How does a small helical protein hold on to a surface that mixes nonpolar patches, exposed backbone and negative charge? This site on the endoribonuclease YbeY from a Dehalococcoidia bacterium has all of these, spread over strands, flanking helices and a long loop. Covering nonpolar groups is generally favorable, but polar groups that lose their water need new partners.

The target sequence is: MPGYTVGIRFETEPGLLDADGLASLVETVLEAEEAPDGSVVGILFTDDEGIRAYNQQYRGIDAATDVLSFEMGNDEAFAGDDANELGDIVVSLESALRQAQAHSWTLQQEVAHLVVHATLHLCGHDHEESPEAEGAMRAREERYLGPLANVHS

The starting design is a 90-residue minibinder: MSKRQEEYYEAAKKKLRKLFARFLYSDLSEEQKEEVVDAIAEIFDRVAMIFGDITLESLLEELKDDGFLSEEDIERFLSFRERYLKKKAQ

Predicted complex (target, then binder):
């Protein structure tokens, strides 16, 4: 179904990441979550310094993080339904690598987890407001990631 | 450029075209035009982040070359934007 567009750019060395696999995963999530037809998602892979700069620029927060997501506002300038058709995700591969090592996962597995999580946020799922919301979010992640959603500790 | 990056750019350009048309051809108040300028800036910043190596000037020239904007359209937009940015800086 050709309803979704997922763009991917690397500002840092991609390593062995399967970018097409990640894009297909995002498309799967968008379809299952019934995102509007014609929705567009951009994914930028960067490092800690880069994501810190983007976090400061767009959120006013001078701190590195593992992932940022940005949804387009829904105001009169965007003329209704078109306002919700563009979202963007920024991932630090530097942070993802450290987290993958801690989880005993491949980088691909860790990045897949981060990208699914961010895509669910773009679809309007907020999880940090209650234990029930957190549990629902985690259950959705398990549906898309299967064994990859499990974190070994 | 990957095929996915090109598709992203074309989709984002489609959204930008709608906003430019709204700015140029809708009966908007000054404040509403300012909101459209802000929306254009937001989408452009996101496209530049994801697609890379573009400027607002290169985008406007591309839209002119495609026949979407005239030179007069570009001047109207840039002149308004310049006045608005000065107003915001104060």
């Amino acid at each position: 179904m050709p309803g979704y567009t997922v763009g991917i750019r690397f500002e840092t060395e991609p390593g062995l990441l399967d970018a097409d696999g990640l894009a297909s995963l995002v498309e799967t999530v968008l379809e299952a979550e019934e995102a509007p037809d014609g929705s567009v998602v951009g994914i930028l892979f960067t490092d800690d310094e880069g994501i810190r700069a983007y976090n400061q620029q767009y959120r006013g927060i001078d701190a590195a993080t593992d992932v940022l997501s940005f949804e387009m506002g829904n105001d009169e300038a965007f003329a209704g339904d078109d306002a919700n058709e563009l979202g963007d995700i920024v991932v630090s591969l530097e942070s993802a690598l450290r987290q993958a090592q801690a989880h005993s996962w491949t980088l691909q597995q860790e990045v897949a987890h981060l990208v699914v999580h961010a895509t669910l946020h773009l679809c309007g799922h907020d999880h940090e407001e209650s234990p029930e919301a957190e549990g629902a979010m985690r259950a959705r992640e398990e549906r898309y990631l299967g064994p990859l959603a499990n974190v070994h500790s | 450029m990957s095929k996915r990056q090109e598709e992203y750019y074309e989709a984002a350009k489609k959204k930008l075209r709608k906003l430019f048309a709204r700015f140029l051809y809708s009966d908007l108040s000054e404040e509403q035009k300012e909101e459209v300028v802000d929306a254009i800036a937001e989408i452009f910043d996101r496209v530049a982040m994801i697609f890379g190596d573009i400027t607002l000037e290169s985008l406007l020239e591309e839209l002119k070359d495609d026949g979407f904007l005239s030179e007069e359209d570009i001047e109207r937009f840039l002149s308004f934007r310049e006045r608005y940015l000065k107003k915001k800086a104060q």

Every complex described here is a computed model, and every outcome is a prediction drawn from such models rather than a measurement.

At the start, binder helix 1 runs from target D20 and E27, across the strands, to the loop around target E85. Helix 2 meets the same loop at target M72 and F78 and continues toward target Y54 and F70. Each variant carries one or more swaps in the binder and is compared with the reference, the best design so far.

The variant D45F, in helix 2, underperforms the starting design by a wide margin in silico. Binder D45 rests against target Y58, which might seem a good partner for another ring. With phenylalanine, however, the binder cannot be placed reliably on the target, so no new contacts are available to explain the loss.

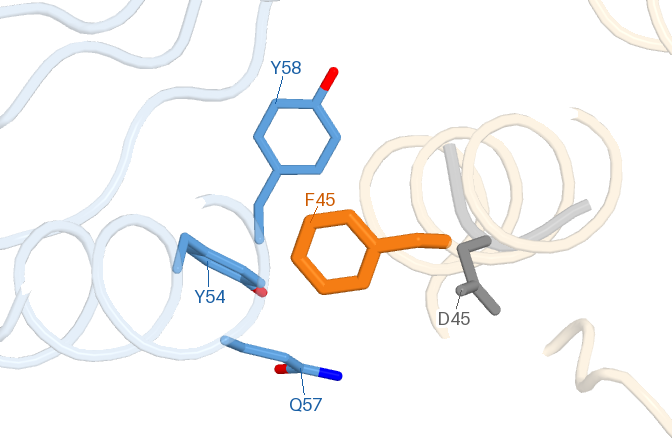
D45F beside target Y54, Q57 and Y58, with the old side chain gray, the new one orange and target residues blue. These views use one predicted model apiece and draw its polar contacts as dashes; some don't hold up in repeat predictions, and the text doesn't count them.

Combining Y8F and A11D in helix 1 gives a large predicted loss, and the binding geometry is uncertain. In the reference, Y8 lies over target G7 and V40 to G42 and hydrogen bonds to target D88, while A11 touches target V40. Removing the hydroxyl could be costly, as could putting a carboxylate against valine, but this variant cannot separate the two.

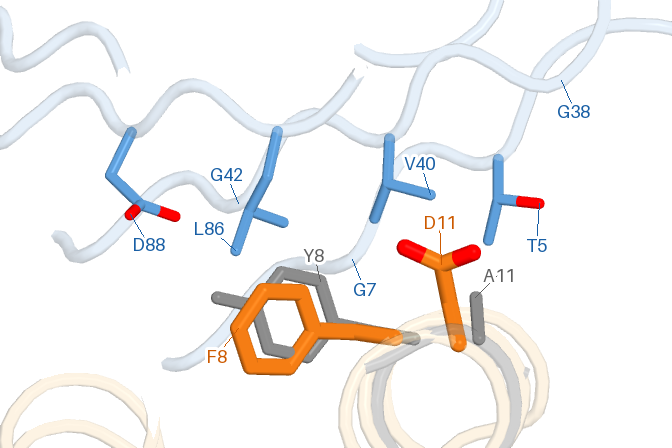
Y8F and A11D laid onto the earlier design's pose, near target G7, V40, G42 and D88.

M49W with I50L is predicted to weaken binding greatly. These helix 2 positions cover largely nonpolar surface, M49 against target L44, Y54, F70 and V90, and I50 along target G42 to L44. Both replacements are hydrophobic, yet no dependable complex emerges, suggesting that size or shape matters at one or both positions.

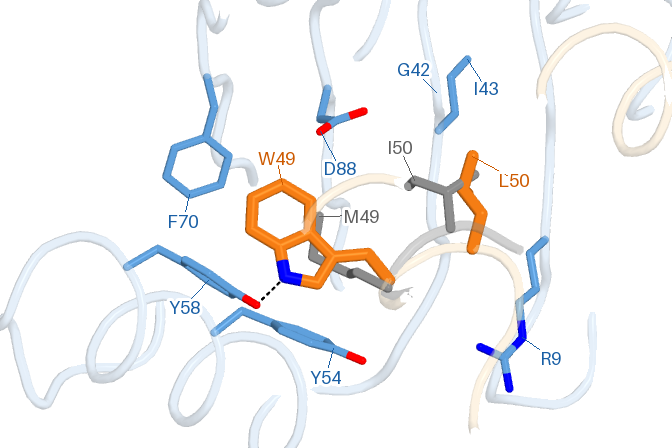
M49W and I50L among target G42, I43, Y54, Y58 and F70.

The helix 2 pair D45W and A48Q brings a large predicted loss. The original residues lie against target Y58 and at the fringe of target R9, respectively, and the variant's placement is too uncertain to interpret. Together with D45F, it hints that position 45 accommodates aromatic rings poorly, although A48Q may contribute.

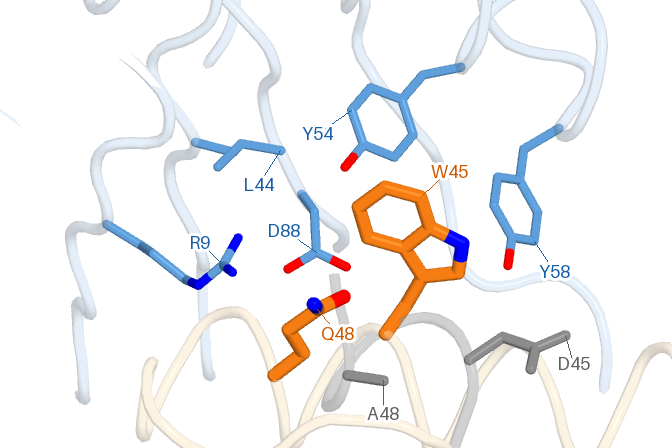
D45W and A48Q with target R9, L44, Y54 and Y58.

A12R, in helix 1, is predicted to strengthen binding. Alanine has no consistent partner here, whereas arginine reaches target V40 and M72, forms salt bridges with target E85 and D88, and hydrogen bonds to the backbone of target G87. Its long stem and positive tip appear well matched to acids beside a nonpolar patch. Binder Q5 also gains a hydrogen bond to the backbone of target I8. This variant becomes the reference.

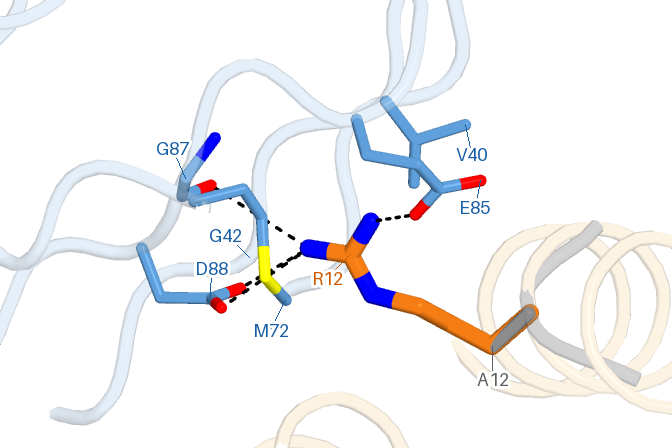
A12R with target V40, M72, E85, G87 and D88.

R12N together with K18Y underperforms the new reference in silico. The short, neutral asparagine only grazes target V40, giving up the salt bridges and backbone bond of R12. Farther along helix 1, Y18 gains contact with target F78 and a hydrogen bond to its backbone, apparently too little to compensate. R12 stays.

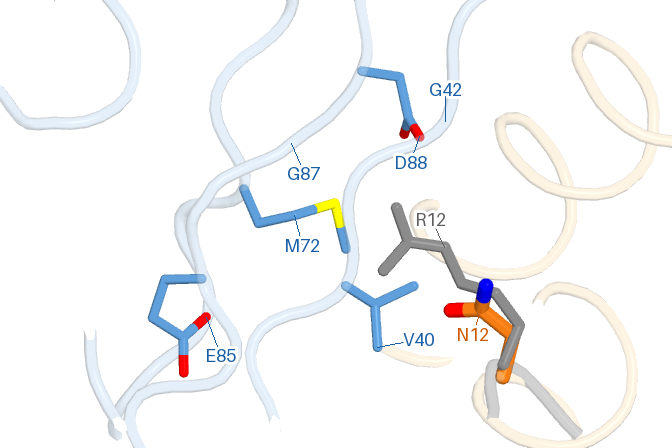
R12N near target V40, M72, E85, G87 and D88.

For E35Y, in helix 2, the result is a large predicted loss. Binder E35 only skims target A77, and in the starting design it sits near the like charge of target E76, so it looks dispensable. Nevertheless, the variant has no reliable bound arrangement, a result the contacts do not explain.

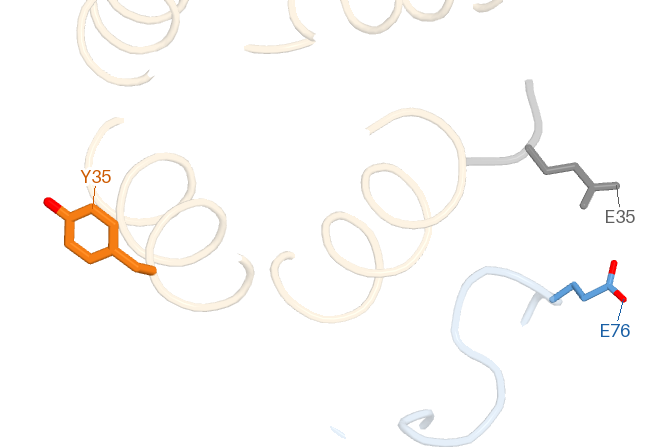
E35Y laid onto the earlier design's pose, beside target E76.

The helix 1 swap R4K is predicted to weaken binding sharply. Arginine spans target D20 and E27 while leaning on target A23, and lysine keeps only the salt bridge to E27. The backbone bond made by binder Q5 also disappears. Since the charge is unchanged, the reach and broad hydrogen-bonding tip of arginine probably matter.

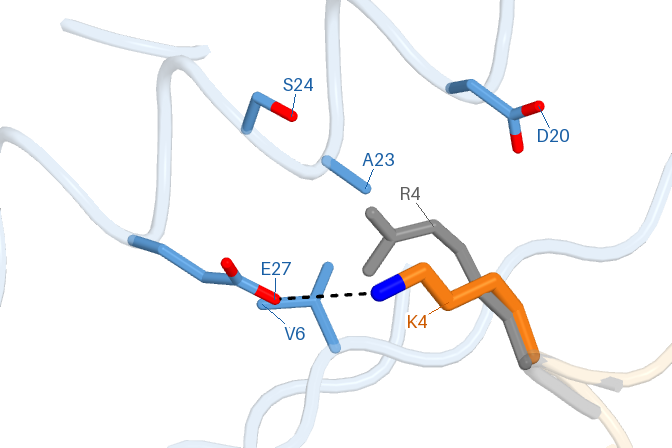
R4K facing target D20, A23, S24 and E27.

With E7Q and Y8Q in helix 1, the design falls far below the reference in silico. Position 7 remains at the margin of target T5. Q8 still touches target G7, but lacks the tyrosine's coverage of target V40 to G42 and its hydrogen bond to target D88. The missing tyrosine is the likelier cause, since glycines leave a flat surface that suits a ring.

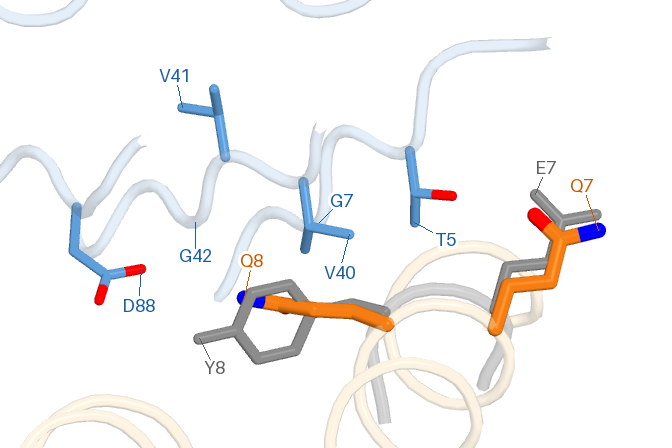
Y8Q and E7Q with target T5, G7, V40, G42 and D88.

Pairing E7N in helix 1 with R46H in helix 2 yields a predicted gain. N7 stays peripheral, near target T5. R46 contacts target F70 and bonds to its backbone, whereas H46 nestles among target F70, M72 and D88 and hydrogen bonds to that aspartate. The backbone of binder I50 also gains a hydrogen bond to target R9. The contacts point to the compact histidine as the cause, though neither swap is isolated, and both enter the reference.

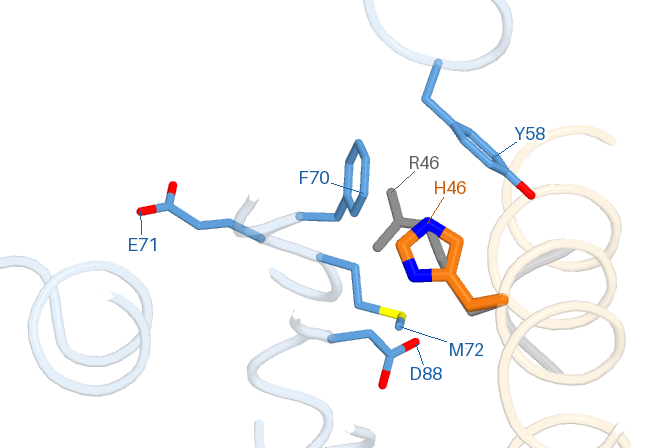
R46H among target Y58, F70, M72 and D88.

Q5E plus H46M underperforms in silico. In helix 1, E5 settles against target R9. M46 touches target M72, G87 and D88, but loses the histidine's contact with target F70 and cannot replace its hydrogen bond. Covering a carboxylate without supplying a donor may be the cost, although Q5E could share the blame. The reference keeps Q5 and H46.

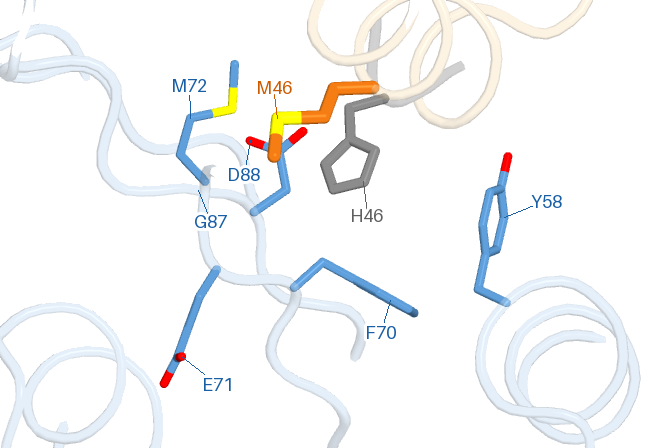
H46M with target F70, M72, G87 and D88.

V36I and D45M, both in helix 2, leave predicted binding about the same. Position 36 goes from brushing target A77 to having no regular partner, and M45 rests on target Y58 as aspartate does. A negative charge at 45 therefore seems unnecessary, and a flexible chain may fit where the aromatic rings do not. Neither swap is carried forward.

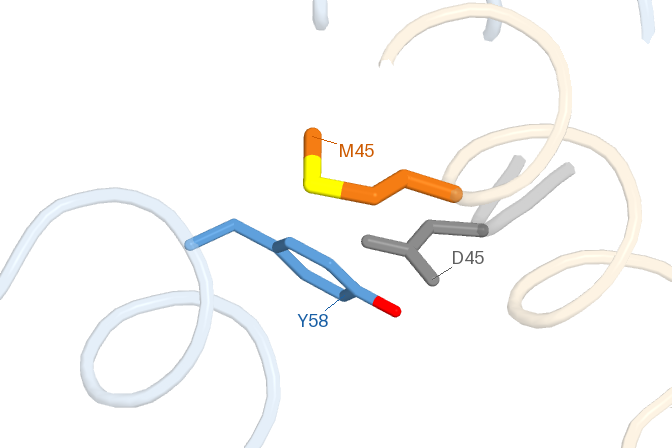
D45M beside target Y58.

R12A with H46R, which restores two starting residues, is predicted to weaken binding. A12 gives up the links to target E85, G87 and D88. R46 forms a salt bridge with target D88 and bonds to the backbone of target F70 and L86, but binder Y8 loses its own hydrogen bond to that aspartate. An arginine at 46 apparently cannot stand in for R12 and H46 together.

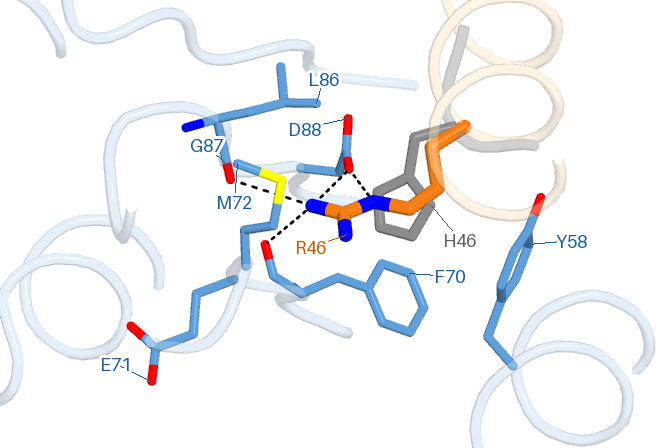
H46R with target Y58, F70, L86 and D88.

The variant carrying S2N and E42K outperforms the reference in silico. N2, in the binder's N-terminal loop, only brushes target I8. In helix 2, E42 simply lies against target M72, while K42 keeps that contact, bonds to the methionine's backbone, touches target F78 and forms a salt bridge with target D75. Binder K15 also gains links to target A77 and D82. Reversing the charge beside an acidic loop is the plausible explanation, though it is not tested alone. Both swaps join the reference.

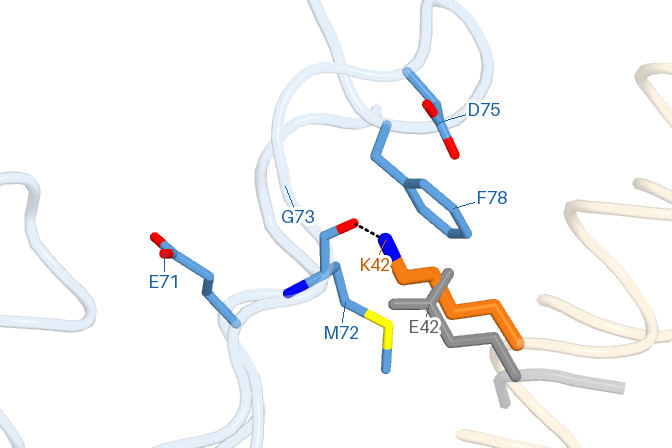
E42K with target M72, G73, D75 and F78.

Y8H in helix 1 and F51K in helix 2 produce a predicted loss. Position 51 hardly reaches target R9 with either side chain. H8 retains contact with target G7 and V40 but loses target V41, G42 and D88, hydrogen bond included. The smaller ring probably cannot both cover the strands and reach the acid.

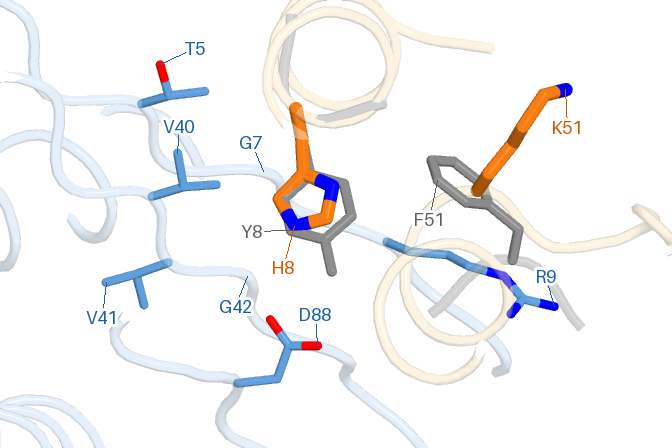
Y8H and F51K near target G7, R9, V40, G42 and D88.

When R4S accompanies Y8H, the predicted loss is large. Serine makes only glancing contact with target V6 to I8 and forms no salt bridges with target D20 and E27, while H8 keeps only target G7. The drop is steeper than in the other Y8H variant, consistent with a substantial role for binder R4.

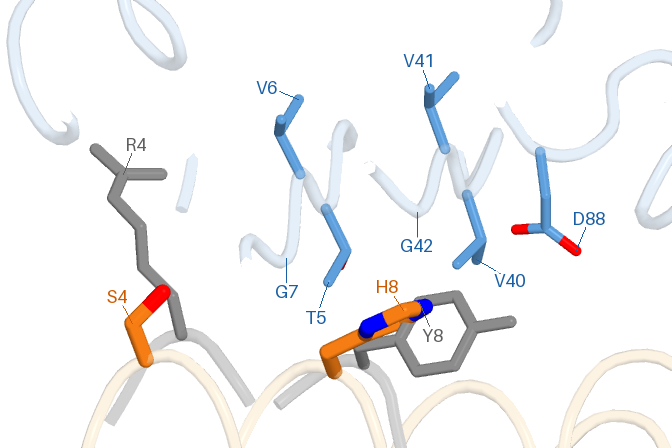
Y8H and R4S with target V6, G7, V40 and D88.

R4Y combined with H46R underperforms the reference in silico. Y4 spreads over target G7, I8, A19 and A23 and hydrogen bonds to target D20, but the salt bridges of R4 are gone. R46 forms a salt bridge with target D88 in place of the histidine's hydrogen bond, and binder R12 loses its bond to target G87. Either swap could be responsible.

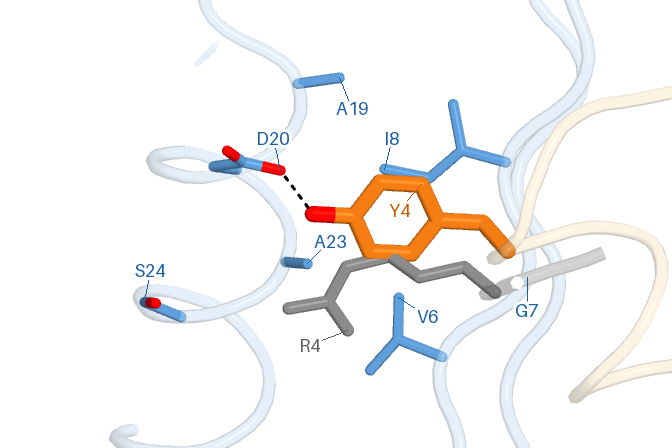
R4Y among target G7, I8, A19, D20 and A23.

R4Y alone is predicted to weaken binding, so this swap needs no help from H46R to produce a loss. The ring again covers target G7, I8 and A23, and the tyrosine hydrogen bonds to target D20, leaving target E27 without its binder partner. The added surface may explain why tyrosine costs less than lysine does in an earlier reference, but it seems not to repay the lost salt bridges.

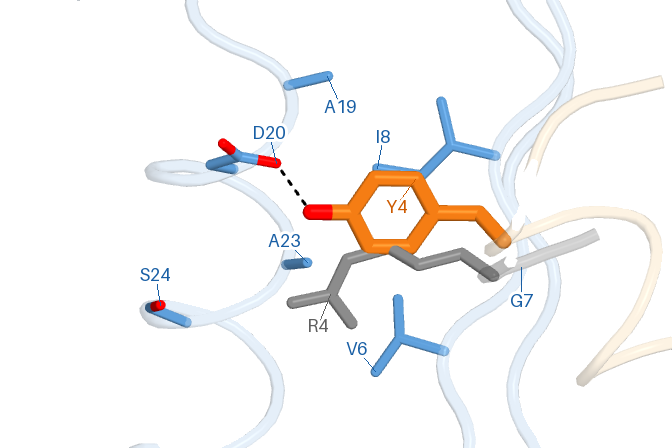
R4Y beside target G7, I8, D20 and A23.

The best design overall carries S2N, E7N, A12R, E42K and R46H. It far outperforms the start in silico, and its interface is modeled with confidence.

Its sequence is: MNKRQENYYEARKKKLRKLFARFLYSDLSEEQKEEVVDAIAKIFDHVAMIFGDITLESLLEELKDDGFLSEEDIERFLSFRERYLKKKAQ

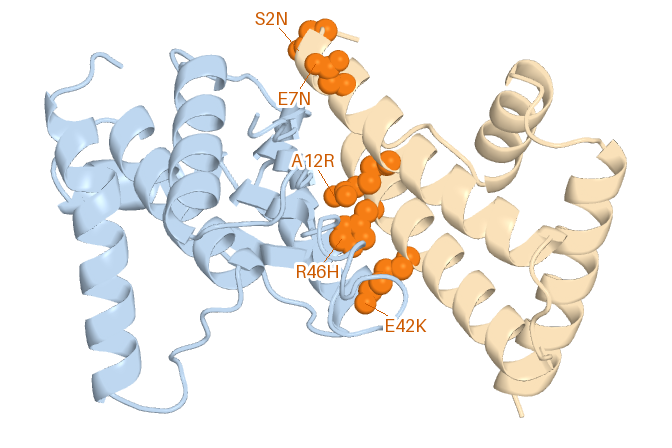
The whole final complex, with the target pale blue, the binder pale orange and side chains that differ from the start as orange spheres.

The predictions favor a binder that covers the nonpolar surface while giving the surrounding acids partners of suitable reach. On helix 1, this means arginine at 4 to span target D20 and E27, and arginine at 12 to engage target E85 and D88, each supported by single swaps. Tyrosine at 8 appears best for covering the strands while reaching target D88, though its replacements all come with other swaps.

On helix 2, paired swaps favor lysine at 42 beside target D75 and histidine at 46 between target F70 and D88. Binder M49 and I50 supply the nonpolar fit near target Y54, F70 and L44, while binder positions 2 and 7 make little contact and have no separately demonstrated benefit. The predictions argue against aromatic rings at 35 or 45, shorter side chains at 4, 8 or 12, and the combinations Y8F with A11D and M49W with I50L. On this target, keeping a side chain's charge or hydrophobicity appears insufficient unless its shape also fits.